# Fitting a nanobody to a blue copper domain

An aspartate on a β-strand offers its carboxylate to a nanobody bound against a blue (type 1) copper domain protein from Halomicrobium. Around it lie neighboring strands, a short helix and a loop rich in small and polar residues. All structures and binding effects here are computed rather than measured.

Target: MLGTGVLGGCLSDSRDRTIAVGPGHRTVFEPEAVTVPSGATITWVLKSDNHNVVPATVPAGSDWEGTPGRPSITYGSGYSYETTFTISGTYDYFCQPHVDAGMTGSVVVE

Starting nanobody: QVQLVESGGGSVQAGGSLRLSCAASGSVSSSMIMAWFRQAPGKGREGVAVIFNNPHYADAVKGRFTISQDNAKNTLYLQMNSLKPEDTAMYYCAAAHPGIYLYDWSNVDNYDYWGQGTQVTVSS

Structure prediction before any mutation:
């Protein structure tokens, strides 16, 4: 075994959530809405091409920027993006290429 | 270009209710962020409420005001209950340019489109 580490490579809290981005080439975040406690880590995993995570409205004091780069920058299948939310409130977001198709989501941080 | 036209303002006694409407026309996009602002005489324009899918409110109006939209996002509403004299102001509908990210939704500089306003007057 090379180096030291835990089996599986990471520790997760049972309150952490994973959001599928574009599963089955559908223009959706799945689940569309999640509620998590403060301090939870959310992971977005792209299941198809041409997606991003762009914040629309966020709680006061949040500096959450979504996926790296300008809203025109998109990512492909297999890309994974995560962040930890500490400020309580509702975070609305969308996929820029598909927002007119209704590709939006929310994270409620308690 | 987006045009915003407010309606529903008027005079009421304290404790009363009003419902404001904002009709949006032109190049309205589902990515736009819509908000209500207000300006009392001699004061700056301040944020009241904002919505994309979920609402946020200024502390002064929480529990009394409700922002909402129709499904096509052509009409923005503000239901104003338990009105106080301090709510007396010109109320403005605003929209942020598509793709603009708002860290501070109450910052007037983030909004590209504004209505002409509708007056709300609340008497004691």

Numbering is sequential along each chain, with no antibody scheme. Initially, CDR1 lies against target V99 and D100, CDR2 meets that aspartate, target D92, and CDR3 reaches toward target P55 and E65. Every swap is in the binder, and each trial is compared with the template, the best design so far.

## Trial 1: S30R and H56Q

S30 hydrogen-bonds to target D100 and the V99 backbone, while H56 rests on target P59 and bonds to the T90 backbone. With both swaps, recognition is predicted to improve, and this becomes the template. R30 lies against target V99 and bonds to D100 through its backbone, whereas Q56 only grazes the surface. Arginine may suit the acidic neighborhood, though binder N54 and Y103 also gain hydrogen bonds.

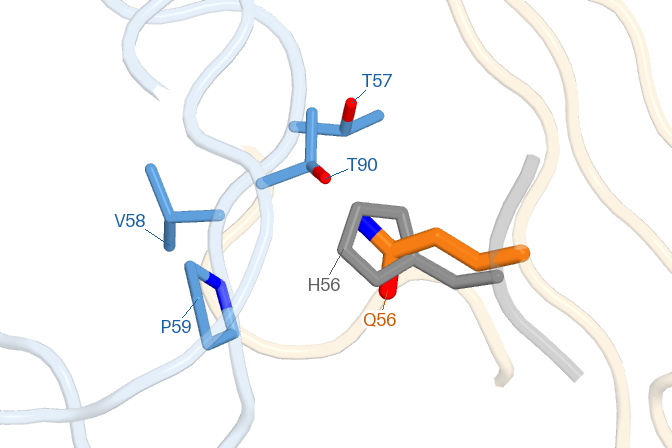
H56Q near target T57, V58, P59 and T90, with the old side chain gray, the new one orange and target residues blue. Here and below, any dashes link polar atoms that lie close in one sampled model; the text follows the consensus of the predictions, so the two can differ.

## Trial 2: S31R, V50G and Q56N

S31 sits against target V99, while V50 and Q56 brush target T57. The variant is predicted to bind more weakly than the template. R31 makes only glancing contact, G50 loses touch and N56 stays marginal. Binder S29 and R30 lose their bonds to target D100, suggesting a loosened CDR1.

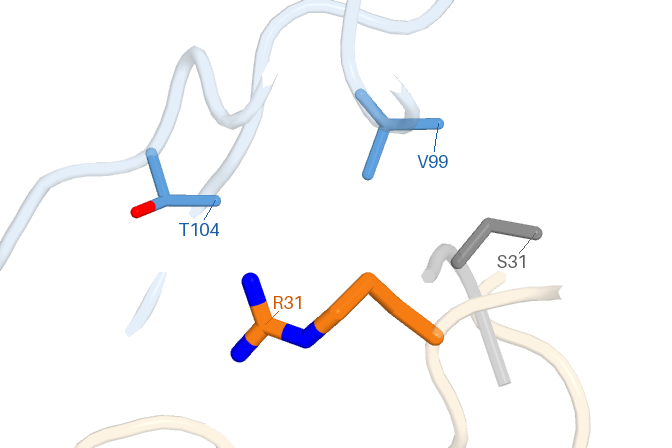
S31R beside target V99 and T104.

## Trial 3: F52L and N53Y

F52 nestles among target A56, D92, F94 and T104, and N53 hydrogen-bonds to D92 and T104. In predicted binding, these swaps leave the binder far inferior, with no dependable placement on the target. Leucine may fill the ring's space poorly, or tyrosine may crowd the strand.

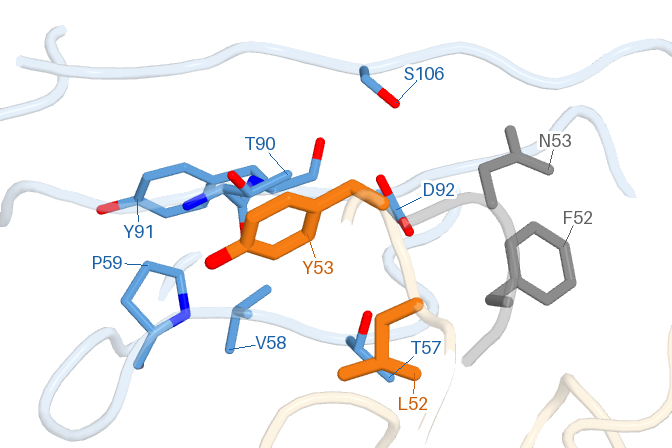
N53Y and F52L laid onto the template's pose, near target T57, T90, D92 and S106.

## Trial 4: F52M, N53K and P98F

The same CDR2 pair changes along with P98, which touches target F94. Computed binding suffers badly, and again the complex is unresolved. Flexible methionine may be a poor substitute for a flat ring, although either companion swap could contribute.

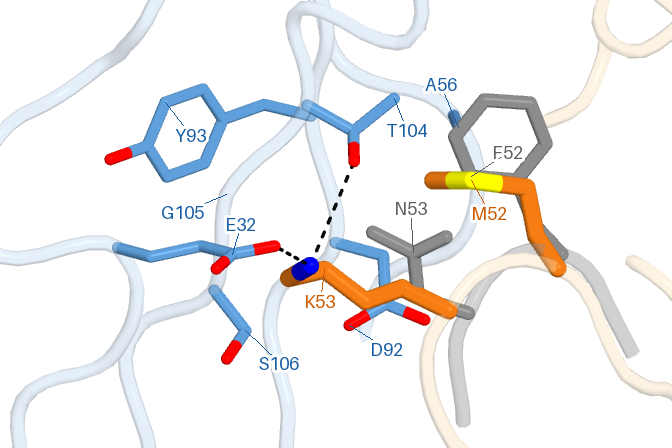
F52M and N53K with target A56, D92, T104 and S106.

## Trial 5: P98I and G99F

P98 contacts target F94, and G99 skims target P71 and F94. With these swaps in place, the binder is expected to bind worse. I98 reaches target A56 as well as F94, but the new ring at 99 hardly meets Q96. Bonds to target D100 and S106 disappear, so the added bulk may shift the other loops.

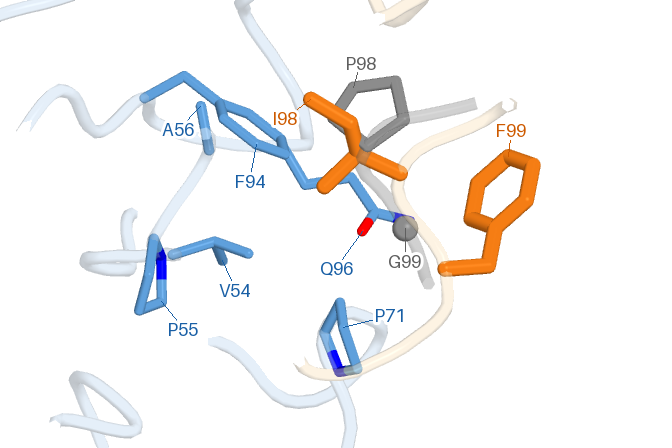
P98I and G99F near target A56, P71, F94 and Q96.

## Trial 6: F52G and Y103F

F52 occupies its central patch, while Y103 lies along target V58, S62 and D63, bonding to the D63 backbone. The swaps sharply compromise predicted affinity, and no reliable binding arrangement emerges. Glycine removes the central ring and phenylalanine lacks tyrosine's hydroxyl; the first is probably the greater loss.

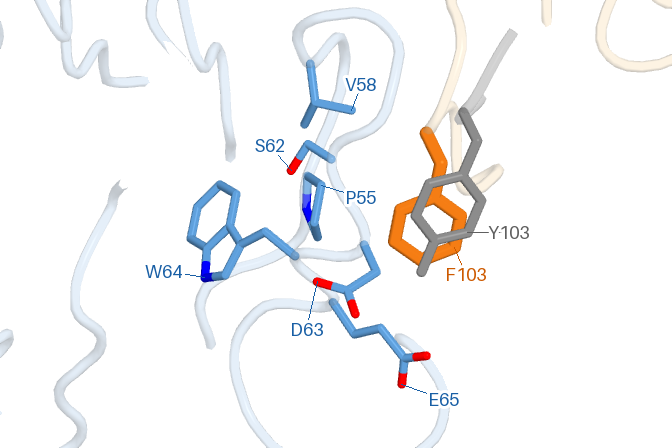
Y103F beside target V58, S62, D63 and W64.

## Trial 7: Y101V and Y103R

Y101 leans on target P55, and Y103 lies along the target's S62–D63 loop. Once both are replaced, recognition is predicted to improve greatly, giving a new template. V101 touches target P55 and V58, R103 hydrogen-bonds to the S62 and W64 backbone, and binder L102 gains main-chain pairing with target V58. Compact valine may let CDR3 settle closer, while arginine can reach backbone carbonyls.

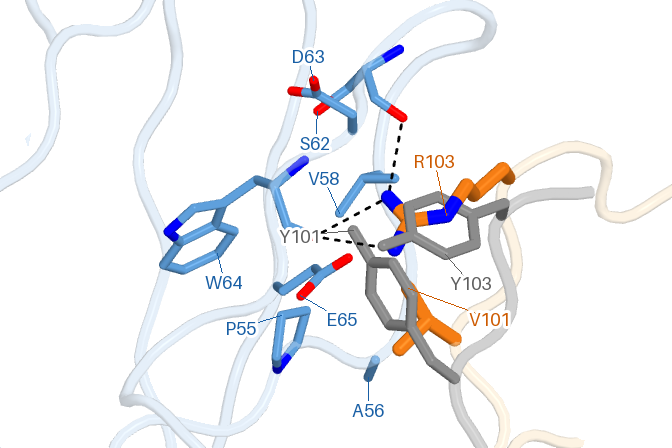
Y103R and Y101V with target P55, V58, S62, D63 and W64.

## Trial 8: V101Y and N110G

V101 contacts target P55 and V58; N110 has no lasting partner. This binder is computed to bind much more weakly. Y101 keeps those contacts and bonds to the target W64 backbone, and binder R103 gains a salt bridge to target E65. Yet binder N53 loses its bonds to target G105 and S106. The ring may tilt the binder, though glycine at 110 could also loosen CDR3.

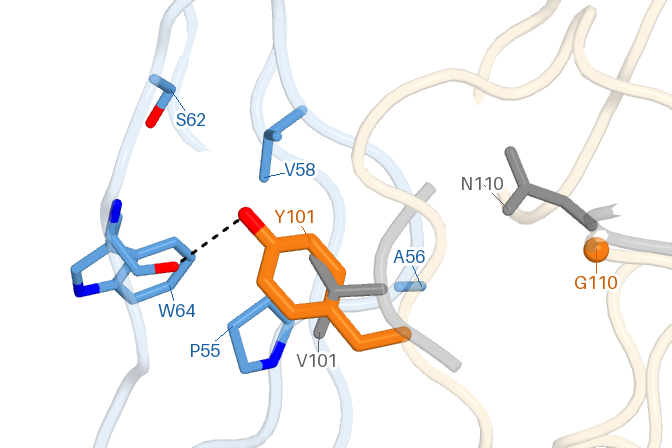
V101Y and N110G, with target P55, V58, S62 and W64.

## Trial 9: N53A, N54S and P98V

N53 hydrogen-bonds to target D92, T104, G105 and S106, and N54 to D92 and S106. P98 has no consistent contact in this template. In predicted binding the variant is superior, and it becomes the template. A53 and S54 retain the backbone bonds to target D92, S54 still bonds to S106, and V98 meets F94. The asparagine amides seem dispensable, and the added nonpolar contact may help.

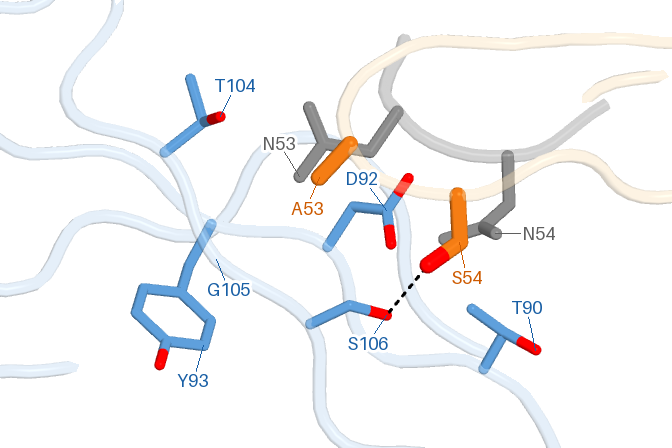
N53A and N54S against target T90, D92, T104, G105 and S106.

## Trial 10: R30K, S54D and R103Y

R30 rests on target D100 and G102, S54 bonds to target D92 and S106, and R103 bonds to the target S62 backbone. Modelled binding suffers severely. K30 makes only faint contact, D54 loses the S106 bond, and Y103 loses the S62 bond while pairing its backbone with target A60. A carboxylate beside target D92 may add repulsion to these losses.

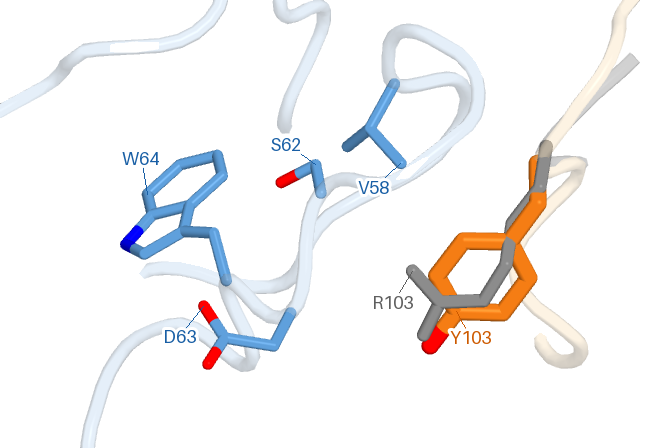
R103Y beside target V58, S62, D63 and W64.

## Trial 11: A53N and S54M

A53 and S54 both hold target D92 through their backbone, and S54 also bonds to S106. With these swaps, the binder is expected to bind about as well, and the template stays. N53 regains bonds to target T104 and S106, and M54 lies against S106 and V108. The D92 bonds persist, suggesting that the main chain does much of the work here.

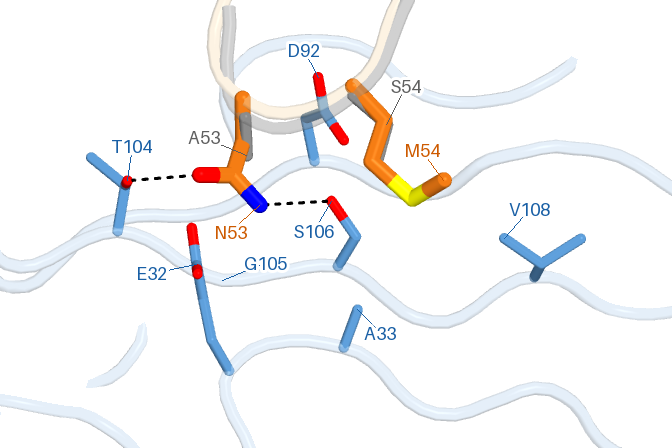
A53N and S54M near target D92, T104, S106 and V108.

## Trial 12: V101N and L102I

V101 touches target P55 and V58. L102 covers target T57 and pairs its backbone with A56 and V58. The swaps compromise predicted affinity. All those contacts survive, and N101 adds a bond to the target W64 backbone, so contacts alone do not explain the drop. A polar amide may suit this nonpolar patch poorly, or isoleucine's branching may strain the loop.

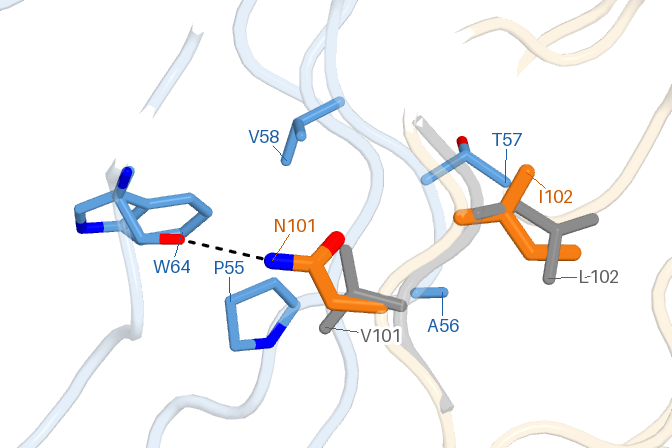
V101N and L102I with target P55, A56, T57, V58 and W64.

## Trial 13: F52H and R103Y

F52 contacts target A56, F94 and T104, while R103 touches target V58 and bonds to the S62 backbone. After these swaps, recognition is predicted to deteriorate sharply, with no trustworthy complex. Earlier designs docked with Y103, so suspicion falls on histidine, smaller and more polar than phenylalanine.

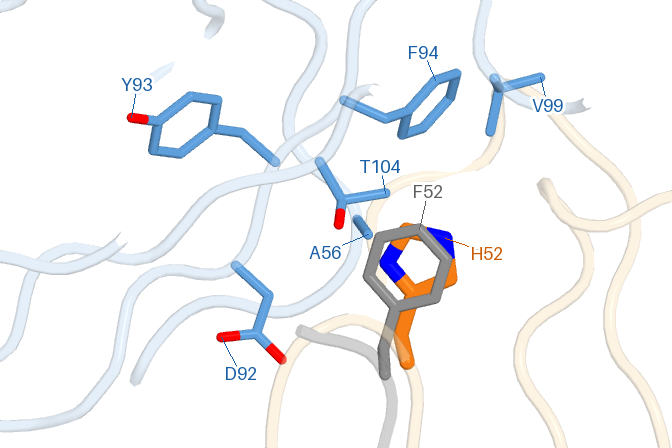
F52H among target A56, D92, F94 and T104.

## Trial 14: R30Q and R103L

R30 lies on target D100 and G102, and R103 on target V58, with its bond to S62. This binder is predicted to bind far more weakly. Q30 bonds to the target G102 backbone, while L103 keeps only a main-chain bond, to target A60. Leucine has no polar tip to offer the loop, and losing both positive charges may hurt on this acidic surface.

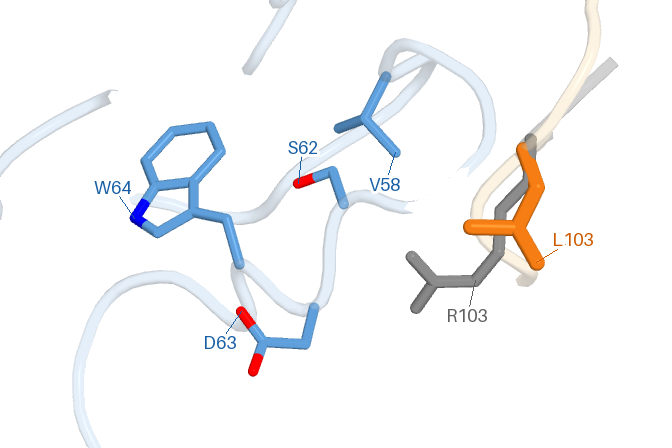
R103L beside target V58, S62, D63 and W64.

## Trial 15: S29G, V98P and L102F

S29 grazes target D100, V98 touches target F94, and L102 covers target T57. In computed binding the variant is about on par, so the template stands. G29 loses contact, P98 still meets F94, and F102 preserves both the T57 contact and the backbone pairing. These side chains appear fairly forgiving.

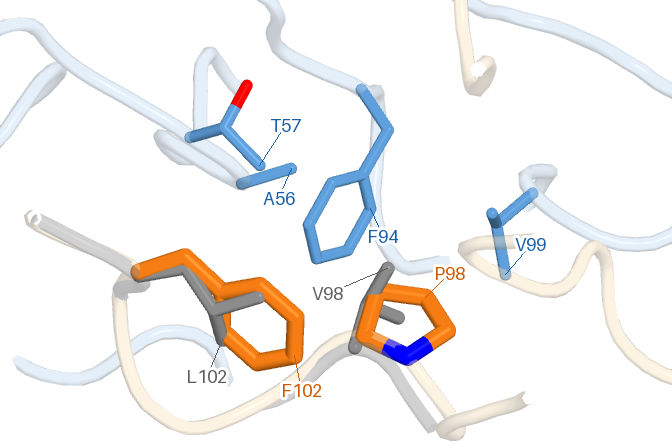
L102F and V98P with target A56, T57, F94 and V99.

## Trial 16: I33F and L102Y

I33 contacts target A56 and T57, and L102 shares T57. Predicted binding suffers. Y102 keeps leucine's contacts, but F33 loses A56. Since a ring at 102 was tolerated before, position 33 is the likelier cause, although the hydroxyl or crowding between the rings could matter.

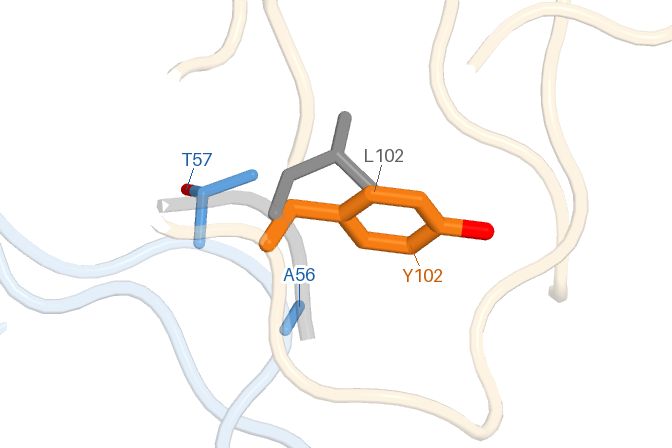
L102Y beside target A56 and T57.

## Trial 17: L102K and R103Q

L102 pairs with the target backbone at A56 and V58, and R103 bonds to that of S62. With these swaps, the binder is expected to bind about equally, leaving the template in place. K102 keeps the pairing, and Q103 bonds to the target G61 and S62 backbone. A long hydrogen-bond donor may suffice at 103, though lysine could be compensating for the lost charge.

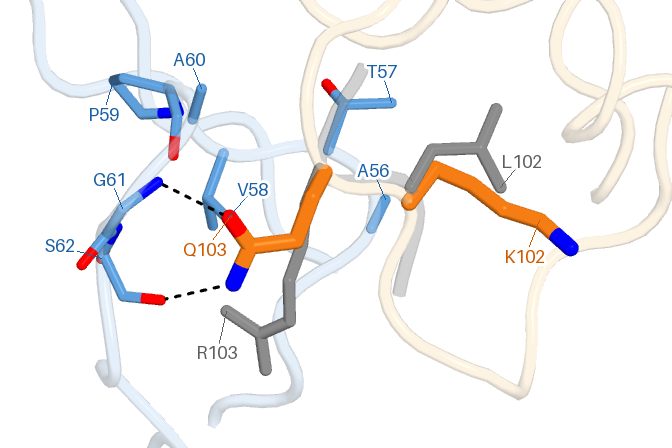
R103Q and L102K along target A56, T57, V58, G61 and S62.

## Trial 18: S31R and F52V

S31 rests against target V99, and F52 against target A56, F94 and T104. The swaps heavily compromise predicted affinity, and the binder finds no convincing position. A complex still formed with R31 in trial 2, so the likelier cause is valine failing to fill the ring's place.

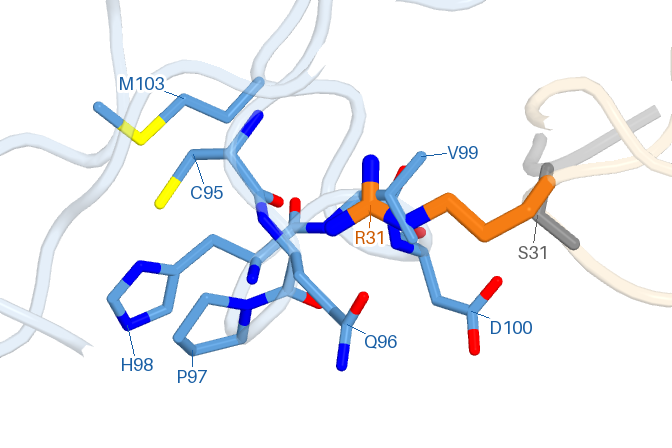
S31R laid onto the template's pose, near target H98, V99 and D100.

## What this target wants

The best design is the one from trial 9, carrying S30R, N53A, N54S, H56Q, P98V, Y101V and Y103R. It is predicted to bind far better than the starting nanobody, with a well-defined interface.

Final nanobody: QVQLVESGGGSVQAGGSLRLSCAASGSVSRSMIMAWFRQAPGKGREGVAVIFASPQYADAVKGRFTISQDNAKNTLYLQMNSLKPEDTAMYYCAAAHVGIVLRDWSNVDNYDYWGQGTQVTVSS

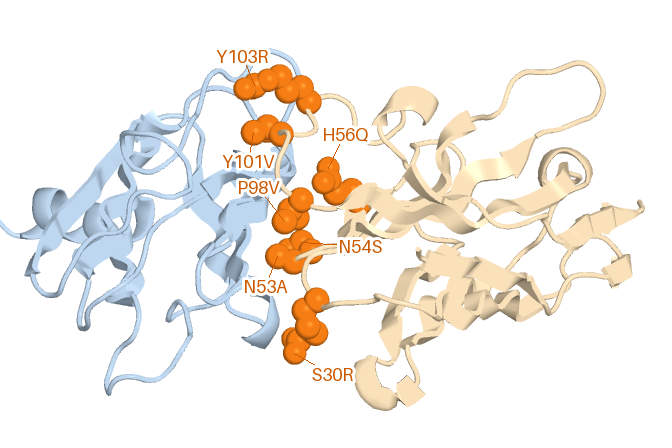
The final complex, with the target pale blue, the binder pale orange and side chains that differ from the start as orange spheres.

Above all, the predictions favor phenylalanine at binder position 52, against target A56, F94 and T104. Every variant without it lacks a reliable complex, although each carries another swap too. Main-chain bonds flank this ring, from binder 53 and 54 to target D92 and from binder 102 to target A56 and V58. Side chains at those positions have some latitude: alanine or asparagine at 53, a neutral residue at 54, and leucine, phenylalanine or lysine at 102.

In CDR3, the predictions favor compact, nonpolar valine at 101 and arginine, or possibly glutamine, at 103 to reach the target S62 backbone. In CDR1, they favor keeping arginine at 30 near target D100, serine at 31 and isoleucine at 33.

With the caution that swaps came in groups, they disfavor an acid at 54, a ring at 33 or 99, tyrosine or asparagine at 101, and tyrosine or leucine at 103. Extra hydrogen bonds alone do not raise predicted affinity here; close fit and preserved backbone pairing appear to matter more.